User: The target is a DUF5666 domain-containing protein from unclassified Betaproteobacteria: MKNLCAGFFAGALLFASAAVDAQTATRVRGTVSAFDGNVLSVKARDGNDVAVHVGDKTVIVFTQPIAIGDIRPGDFLGITSSKGADGTLTAFEVRRFPKPLNPGHRPFDGRDDQTMTNATVAAVVQGTKGRELTLTYNGSSQKILVPQGASISMLVPGERSQLVPGAIVNLTAAPDADGKLTARRIQVSKGDGKR

The starting minibinder is: FISRHAREYGRDAVKAIFKTGGKDRKKIRKDLKELLEMVAAEELVEEDYSDEEVDDLLDDLISSGKRHRERYGGDEEDFIFTAVDKADRLVSK

Modelled complex:
């Protein structure tokens, strides 16, 4: 027998808190290598192979490409852009949302040369370098050039059948009650995209 | 990636928690609501949570963020991920 009784005093005062954070989510990003209907195999961007279970409660969302011609006045967009030396904003990713959310214009990814703009399309003008959008948010406006190379999409409900080899996934997963890494949310796009 | 939008709103909330130790509750709550709106949009669900549920999440996020900062020295990226996950749990309940 040891003098463990003193340690029990301190331990008893600290019991309640440790278990609450056991289910911290893990981000997995990469390319699907296989899916057997239960276990999704992902070649992660960091070089590691990761296996995650896809359960009945896993939310799947598909990134549906849309054409720039589908963008119309009144649409609400989330746009990430590069800012050129002359101040010109050139979009590299455009997401159409079904309704307005968080209108605004802010630096993106902590960089002075990238922006995120959530705004309503006020005008669309076809130009020689692509389409120029005039966007409005909170009583202000911003012009953004959308070149042919920009990624333009909307989110639609996804299906397990879209988790095929070559697909690009960005997912969150956490250990379940059995300790198995289980996906909570999977965003999936076709593998021939530029991401 | 698609999740870049949610991460940026999560970053705002986490930075406010780490910068003020949770003292600027009004700003952190605003940032949290923006995160919840973006997560709901990314999951294609209608927002269906009360002000009380938001306040409960806010309390949890502030306390968890303070513990994370103390335990891990303020590694924002891991806690940003945690904040997005907690918002996801409320949106997906």
């Amino acid at each position: 027998m040891k003098n463990l009784c003193a340690g029990f005093f301190a331990g008893a005062l600290l019991f309640a808190s440790a278990a609450v954070d056991a289910q911290t989510a893990t981000r997995v990003r990469g390319t699907v290598s296989a899916f057997d209907g239960n276990v999704l195999s992902v070649k992660a961007r960091d070089g590691n192979d990761v296996a995650v279970h896809v359960g009945d409660k896993t939310v799947i969302v598909f990134t549906q490409p849309i054409a720039i011609g589908d963008i119309r006045p009144g649409d609400f967009l989330g746009i990430t852009s590069s800012k050129g030396a002359d101040g010109t904003l050139t979009a590299f990713e455009v997401r159409r949302f079904p309704k307005p959310l968080n209108p605004g214009h802010r630096p993106f990814d902590g960089r002075d040369d990238q922006t995120m703009t959530n705004a309503t399309v006020a005008a669309v003008v076809q130009g020689t370098k692509g389409r120029e959008l005039t966007l409005t948010y909170n009583g202000s406006s911003q012009k953004i050039l959308v070149p042919q190379g920009a990624s333009i999409s909307m989110l639609v409900p996804g299906e397990r059948s879209q988790l095929v080899p070559g697909a690009i996934v960005n997912l969150t997963a956490a250990p379940d009650a059995d300790g198995k890494l289980t996906a909570r949310r999977i965003q999936v796009s076709k593998g021939d995209g530029k991401r | 990636f698609i999740s870049r939008h949610a991460r940026e709103y999560g970053r705002d909330a986490v930075k406010a928690i780490f910068k003020t130790g949770g003292k600027d509750r009004k700003k952190i709550r605003k940032d949290l609501k923006e995160l919840l709106e973006m997560v709901a949009a990314e999951e294609l669900v209608e927002e269906d949570y009360s002000d009380e549920e938001v306040d409960d999440l806010l309390d949890d996020l502030i306390s968890s963020g303070k513990r994370h900062r103390e335990r891990y020295g303020g590694d924002e990226e891991d806690f940003i991920f945690t904040a997005v996950d907690k918002a996801d749990r409320l949106v997906s309940k």

Where do they meet?

Reply: Binder helices 1, 2 and 4 cover target strands carrying G78, E93, M116 and L155, and loops carrying F97, N102 and F108. Every outcome here is a prediction drawn from modeled target–binder complexes, with nothing measured. Each candidate is compared with the baseline, the best design so far. Swaps are always in the binder, and the partners they touch are in the target.

User: What about L44->H with E46->Y? In the loop after helix 2, L44 touches target L155, V156 and P157, and E46 pairs with K99.

Reply: It ranks lower, with no reliable pose. A polar histidine may suit that greasy patch poorly, though the salt bridge is removed too.

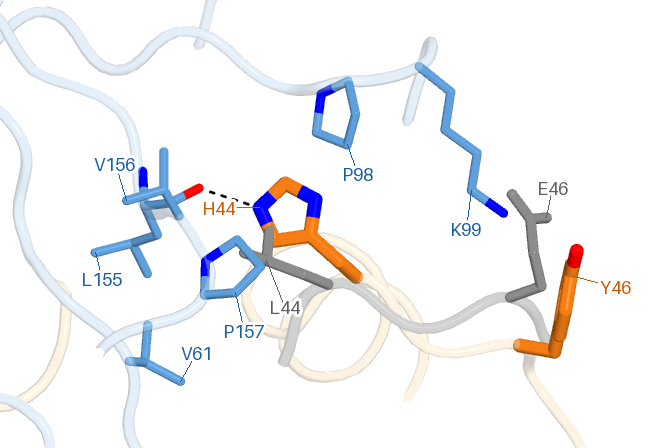
L44->H and E46->Y near target L155, P157 and K99, with old side chains gray, new ones orange and target residues blue. The close-ups each come from a single predicted structure, whose polar contacts are dashed; the text follows the consensus of the predictions, so the two can differ.

User: And E43->F with L44->A? E43, on helix 2, forms a salt bridge with target R185.

Reply: The calculation disfavors it, and the docking is uncertain. Losing the charge pair or leucine's bulk could each be responsible.

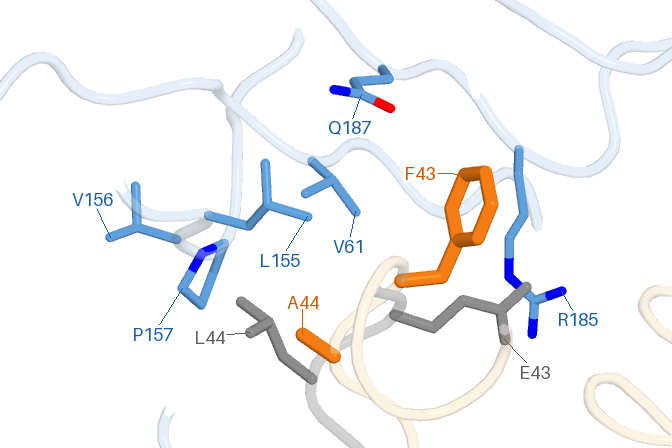
E43->F and L44->A near target R185, L155 and P157.

User: R69->M with D85->E? R69 has no lasting partner, while D85, on helix 4, pairs with target R184.

Reply: It scores about level, so the baseline stays. M69 remains unengaged and E85 touches T172 instead, suggesting the R184 pairing is dispensable.

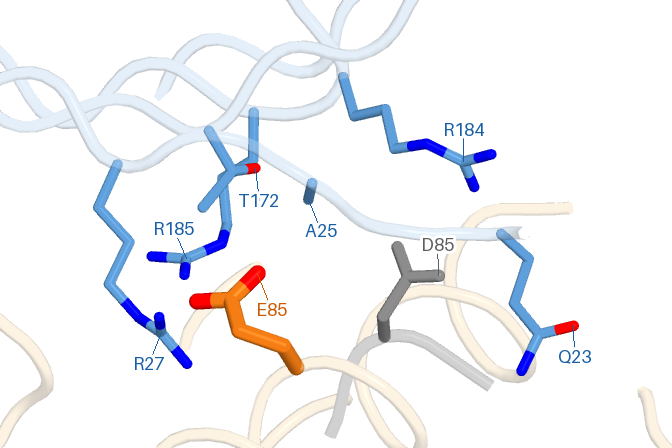
D85->E near target T172 and R184.

User: F81->W with R89->Y, both on helix 4? F81 touches target A25 and T172, and R89 sits near R184.

Reply: A predicted gain, and both are carried forward. W81 has no stable contact, Y89 only grazes R184, and binder D88 loses its bridge to R185. Relief of repulsion between the arginines may explain it, but neither swap is isolated.

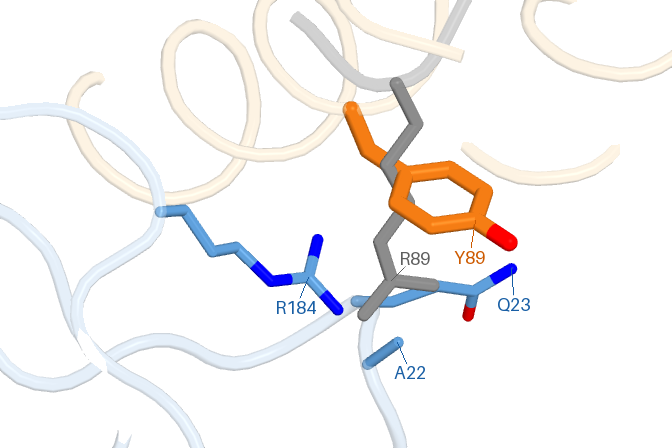
R89->Y near target Q23 and R184.

User: H5->L, A41->D, E42->K and Y89->F? H5, on helix 1, touches target G78 and M116. On helix 2, A41 meets F97 and L101, and E42 brushes L155. Y89 grazes R184.

Reply: This scores far below the baseline, without a dependable pose. Aspartate against hydrophobic F97 and L101 is one suspect among the four.

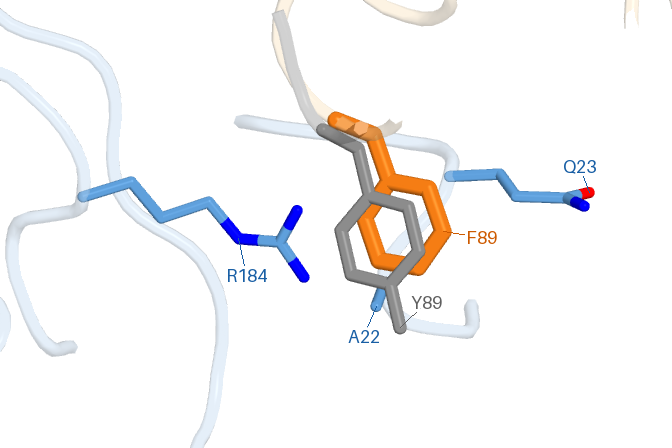
Y89->F near target R184, overlaid on the baseline's pose.

User: E8->I with D12->H on helix 1? E8 lies against target F108 and M116, near negative D109, and D12 pairs with R106.

Reply: A large predicted loss, with no trustworthy placement. Isoleucine removes a like-charge contact, but its branched shape may fit badly, and the acid facing R106 goes too.

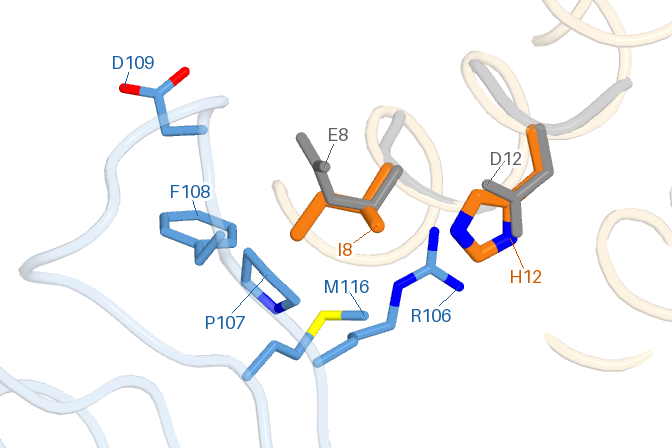
E8->I and D12->H near target F108 and R106, overlaid on the baseline's pose.

User: E8->D with Y9->H? Y9, also on helix 1, touches target N102 and M116, and hydrogen-bonds to N118 and the N102 backbone.

Reply: These are expected to hurt. D8 keeps F108 and bonds to the D109 backbone but loses M116. H9 bonds to N102 and R106 but loses N118. The shorter side chains probably lack the reach.

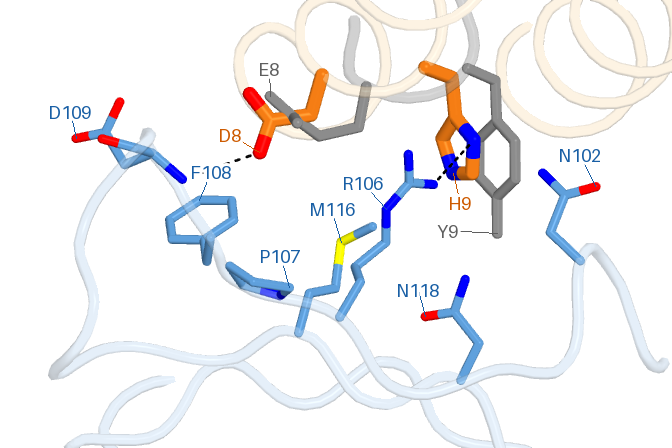
E8->D and Y9->H near target N102, F108, M116 and N118.

User: I2->V, E8->I, D85->E and D88->S? In this baseline, N-terminal I2 touches target Q187, E8 meets F108 and M116, D85 pairs with R27, and D88 skims T172.

Reply: It ranks far lower, and no convincing pose emerges. E8->I recurs in a large loss, although again with other swaps.

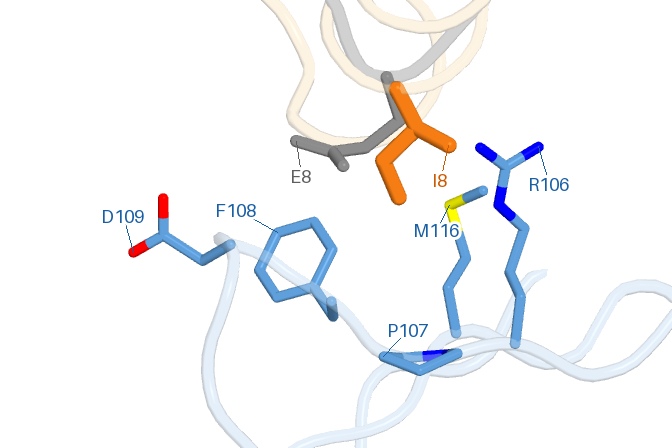
E8->I near target F108 and M116, overlaid on the baseline's pose.

User: D12->R with D85->E? Those aspartates pair with target R106 and R27, respectively.

Reply: The calculation strongly disfavors this and gives no settled pose. Disturbing both salt bridges may be too much. D85->E was tolerated earlier, but on a baseline where its partner was R184.

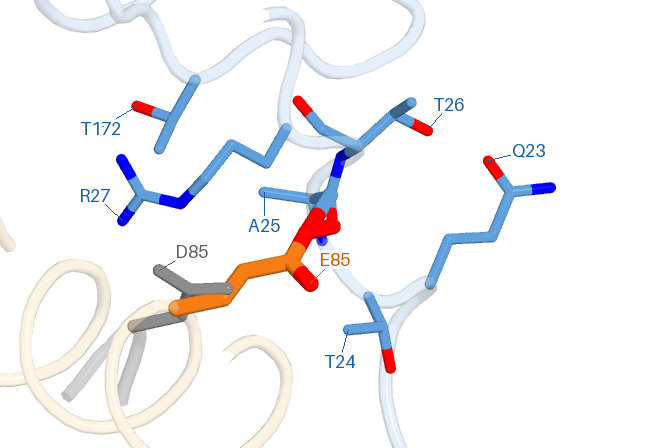
D85->E near target A25, R27 and T172.

User: H5->F with W81->F? H5 touches target G78 and M116, while W81 has no regular partner.

Reply: It scores above the baseline and replaces it. F5 keeps both contacts and adds I79, T80, E93 and R95, while F81 stays unengaged. A larger nonpolar ring plausibly covers these strands better, though the reversion at 81 may contribute.

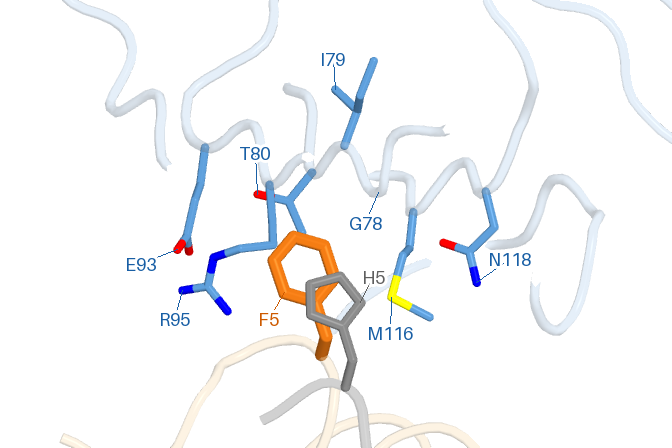
H5->F near target G78, I79, E93, R95 and M116.

User: Y9->T with D85->W? Y9 touches target N102 and M116 and bonds to N118, and D85 now pairs with R27 and R29.

Reply: They are expected to hurt a lot. T9 scarcely reaches N102 or M116, and W85 leans on A25 and R27 without a charge. Losing the hydrogen bond and the salt bridges probably both matter.

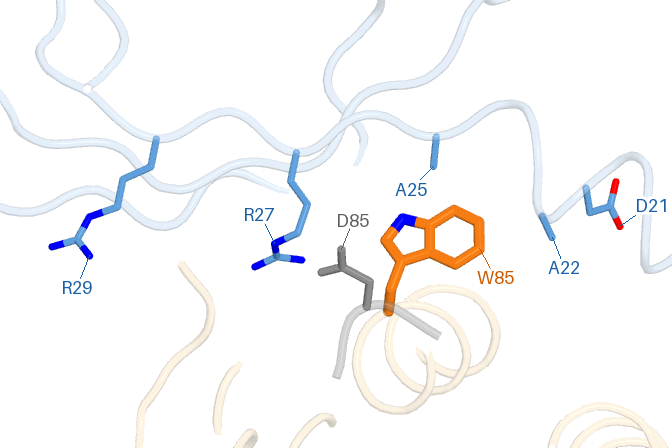
D85->W near target A25, R27 and R29.

User: D12->R, A13->L, H68->Y and Y89->R? D12 pairs with target R106, Y89 rests on A25, and A13 and H68 have no consistent partners.

Reply: This ranks higher, and all four enter the baseline. R12 lies against R106 despite their like charges, L13 and Y68 remain unengaged, and R89 brushes T24 and A25. Binder E34 now pairs with R106, perhaps compensating, and binder R11 meets D109. The contacts do not clearly explain the gain.

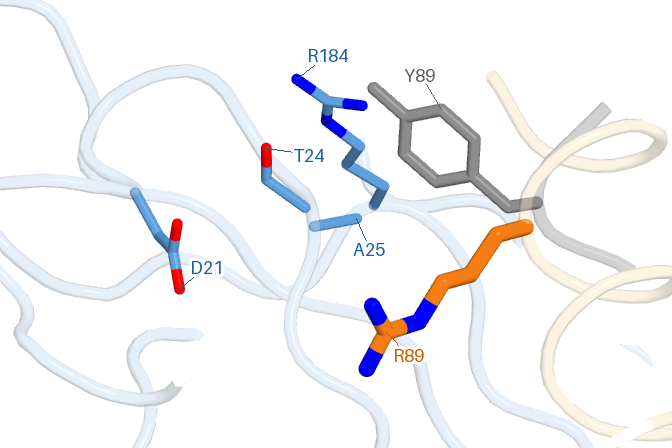
Y89->R near target T24, A25 and R184.

User: F5->Y with R12->K? F5 covers target G78, I79, E93, R95 and M116, and R12 touches R106.

Reply: The pair scores far below the baseline. Y5 hydrogen-bonds to the backbone of G78 and E93, while K12 stays near R106 without resting against it, and binder E34 loses its bridge. Burying a hydroxyl may cost more than its bonds repay, or lysine may leave mostly repulsion.

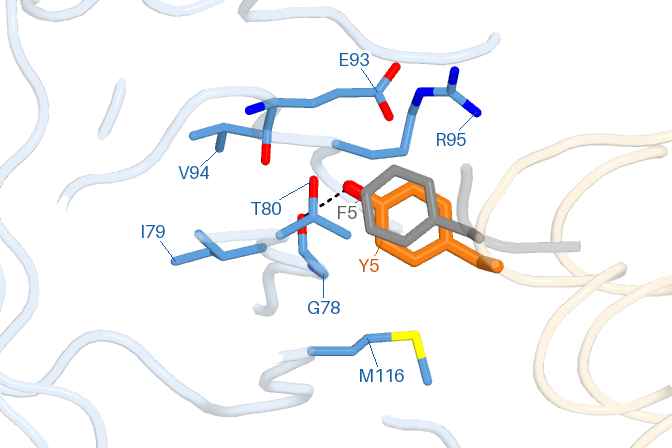
F5->Y near target G78, E93 and R95.

User: R11->G, E37->L, L44->V and V45->D? R11 touches target D109, E37 bonds to N102, L44 meets V61 and L155 through P157, and V45 touches R185.

Reply: A large predicted loss. G11 and D45 lose their partners, L37 only skims L101 and N102, and V44 no longer reaches V61. Thinner contact throughout is a likely cause, and glycine may also loosen helix 1.

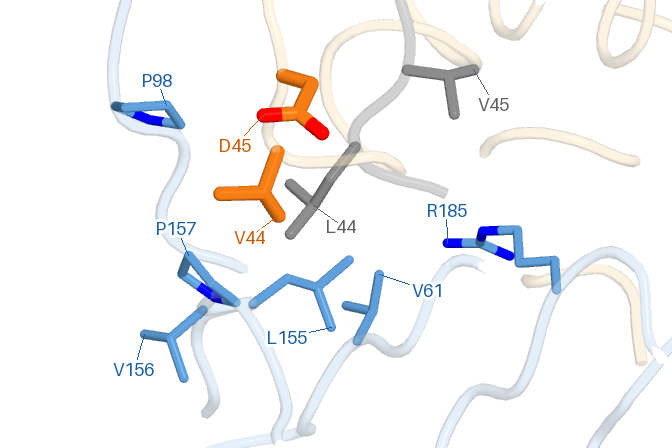
L44->V and V45->D near target V61, L155 and R185.

User: F1->H with E34->L? N-terminal F1 touches target R29 and I168. E34, on helix 2, touches N102 and pairs with R106.

Reply: The calculation favors this, making it the baseline. H1 lightly touches R29, R45 and N170, L34 keeps N102 without the salt bridge, and binder E37 gains L101. Helix 2 may sit better against that loop, but the credit cannot be divided.

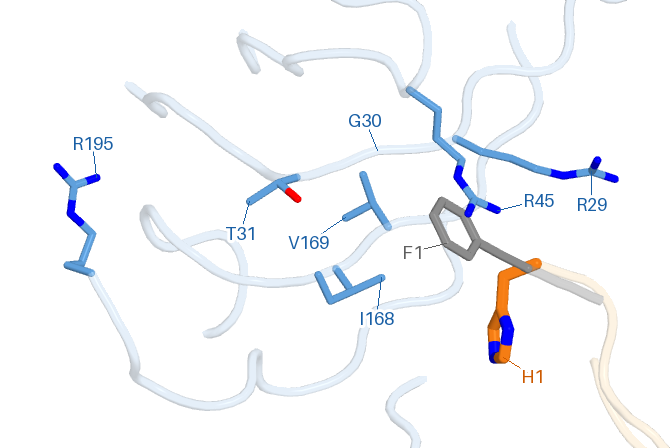
F1->H near target R29, R45 and I168.

User: R4->M with L44->G? R4, on helix 1, touches target F92 and F108 and pairs with E93. L44 covers V61 and L155 through P157.

Reply: It ranks far lower, with no credible pose. Methionine cannot form the salt bridge and glycine leaves the hydrophobic patch bare, so either could be responsible.

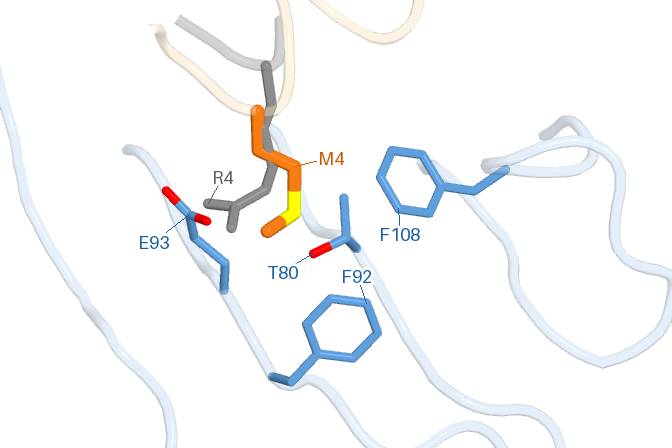
R4->M near target F92, E93 and F108.

User: Y9->A with T82->V? Y9 bonds to target N102 and N118, while T82, on helix 4, has no persistent contact.

Reply: The calculation disfavors it heavily. Neither new residue engages the target, and binder E37 and A41 lose L101 and F97. As with histidine and threonine, the missing reach to N118 is a plausible cause.

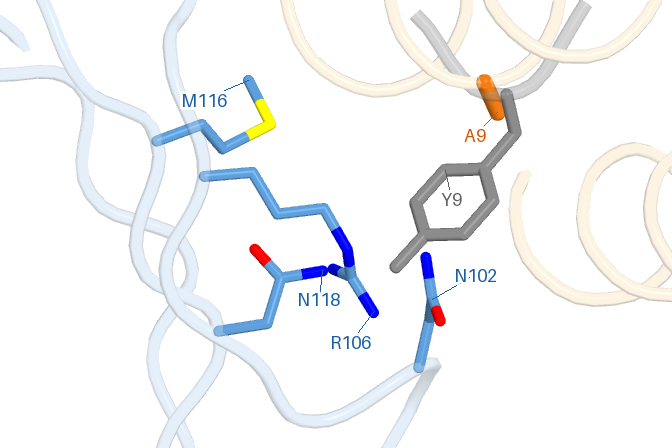
Y9->A near target N102, M116 and N118.

User: Which design comes out best, and what does this target want?

Reply: The best carries F1->H, H5->F, D12->R, A13->L, E34->L and H68->Y. It ranks far above the start, with a confidently predicted interface: HISRFAREYGRRLVKAIFKTGGKDRKKIRKDLKLLLEMVAAEELVEEDYSDEEVDDLLDDLISSGKRYRERYGGDEEDFIFTAVDKADRLVSK

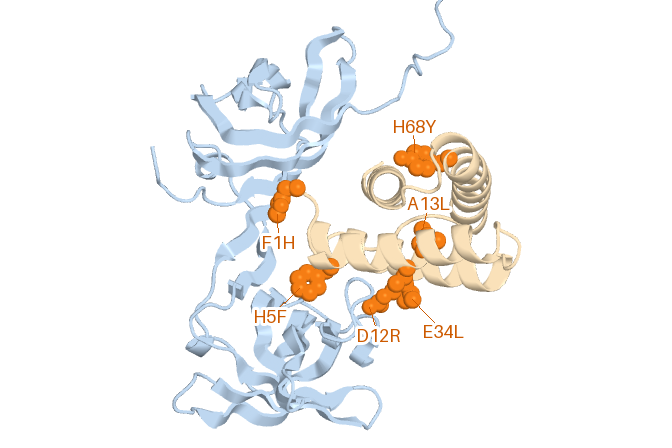
The final complex, with target pale blue, binder pale orange and side chains that differ from the start as orange spheres.

On helix 1, the predictions favor a nonpolar ring, F5, over target G78, I79 and M116. Around it, they favor positive R4 at E93, a long acid, E8, along F108 and M116, and Y9 bonding to N102 and N118.

Further along, binder M38 and A41 supply nonpolar contact with target F97, and L44 covers V61 and L155 through P157. Acids pair with target arginines, E42 with R95 and both D85 and D88 with R27, although a bridge to R106 appears optional.

The predictions disfavor shortening binder E8, Y9 or L44, and possibly adding a hydroxyl at position 5 or charge at 41. Since every candidate combines swaps, these single-position preferences remain inferences.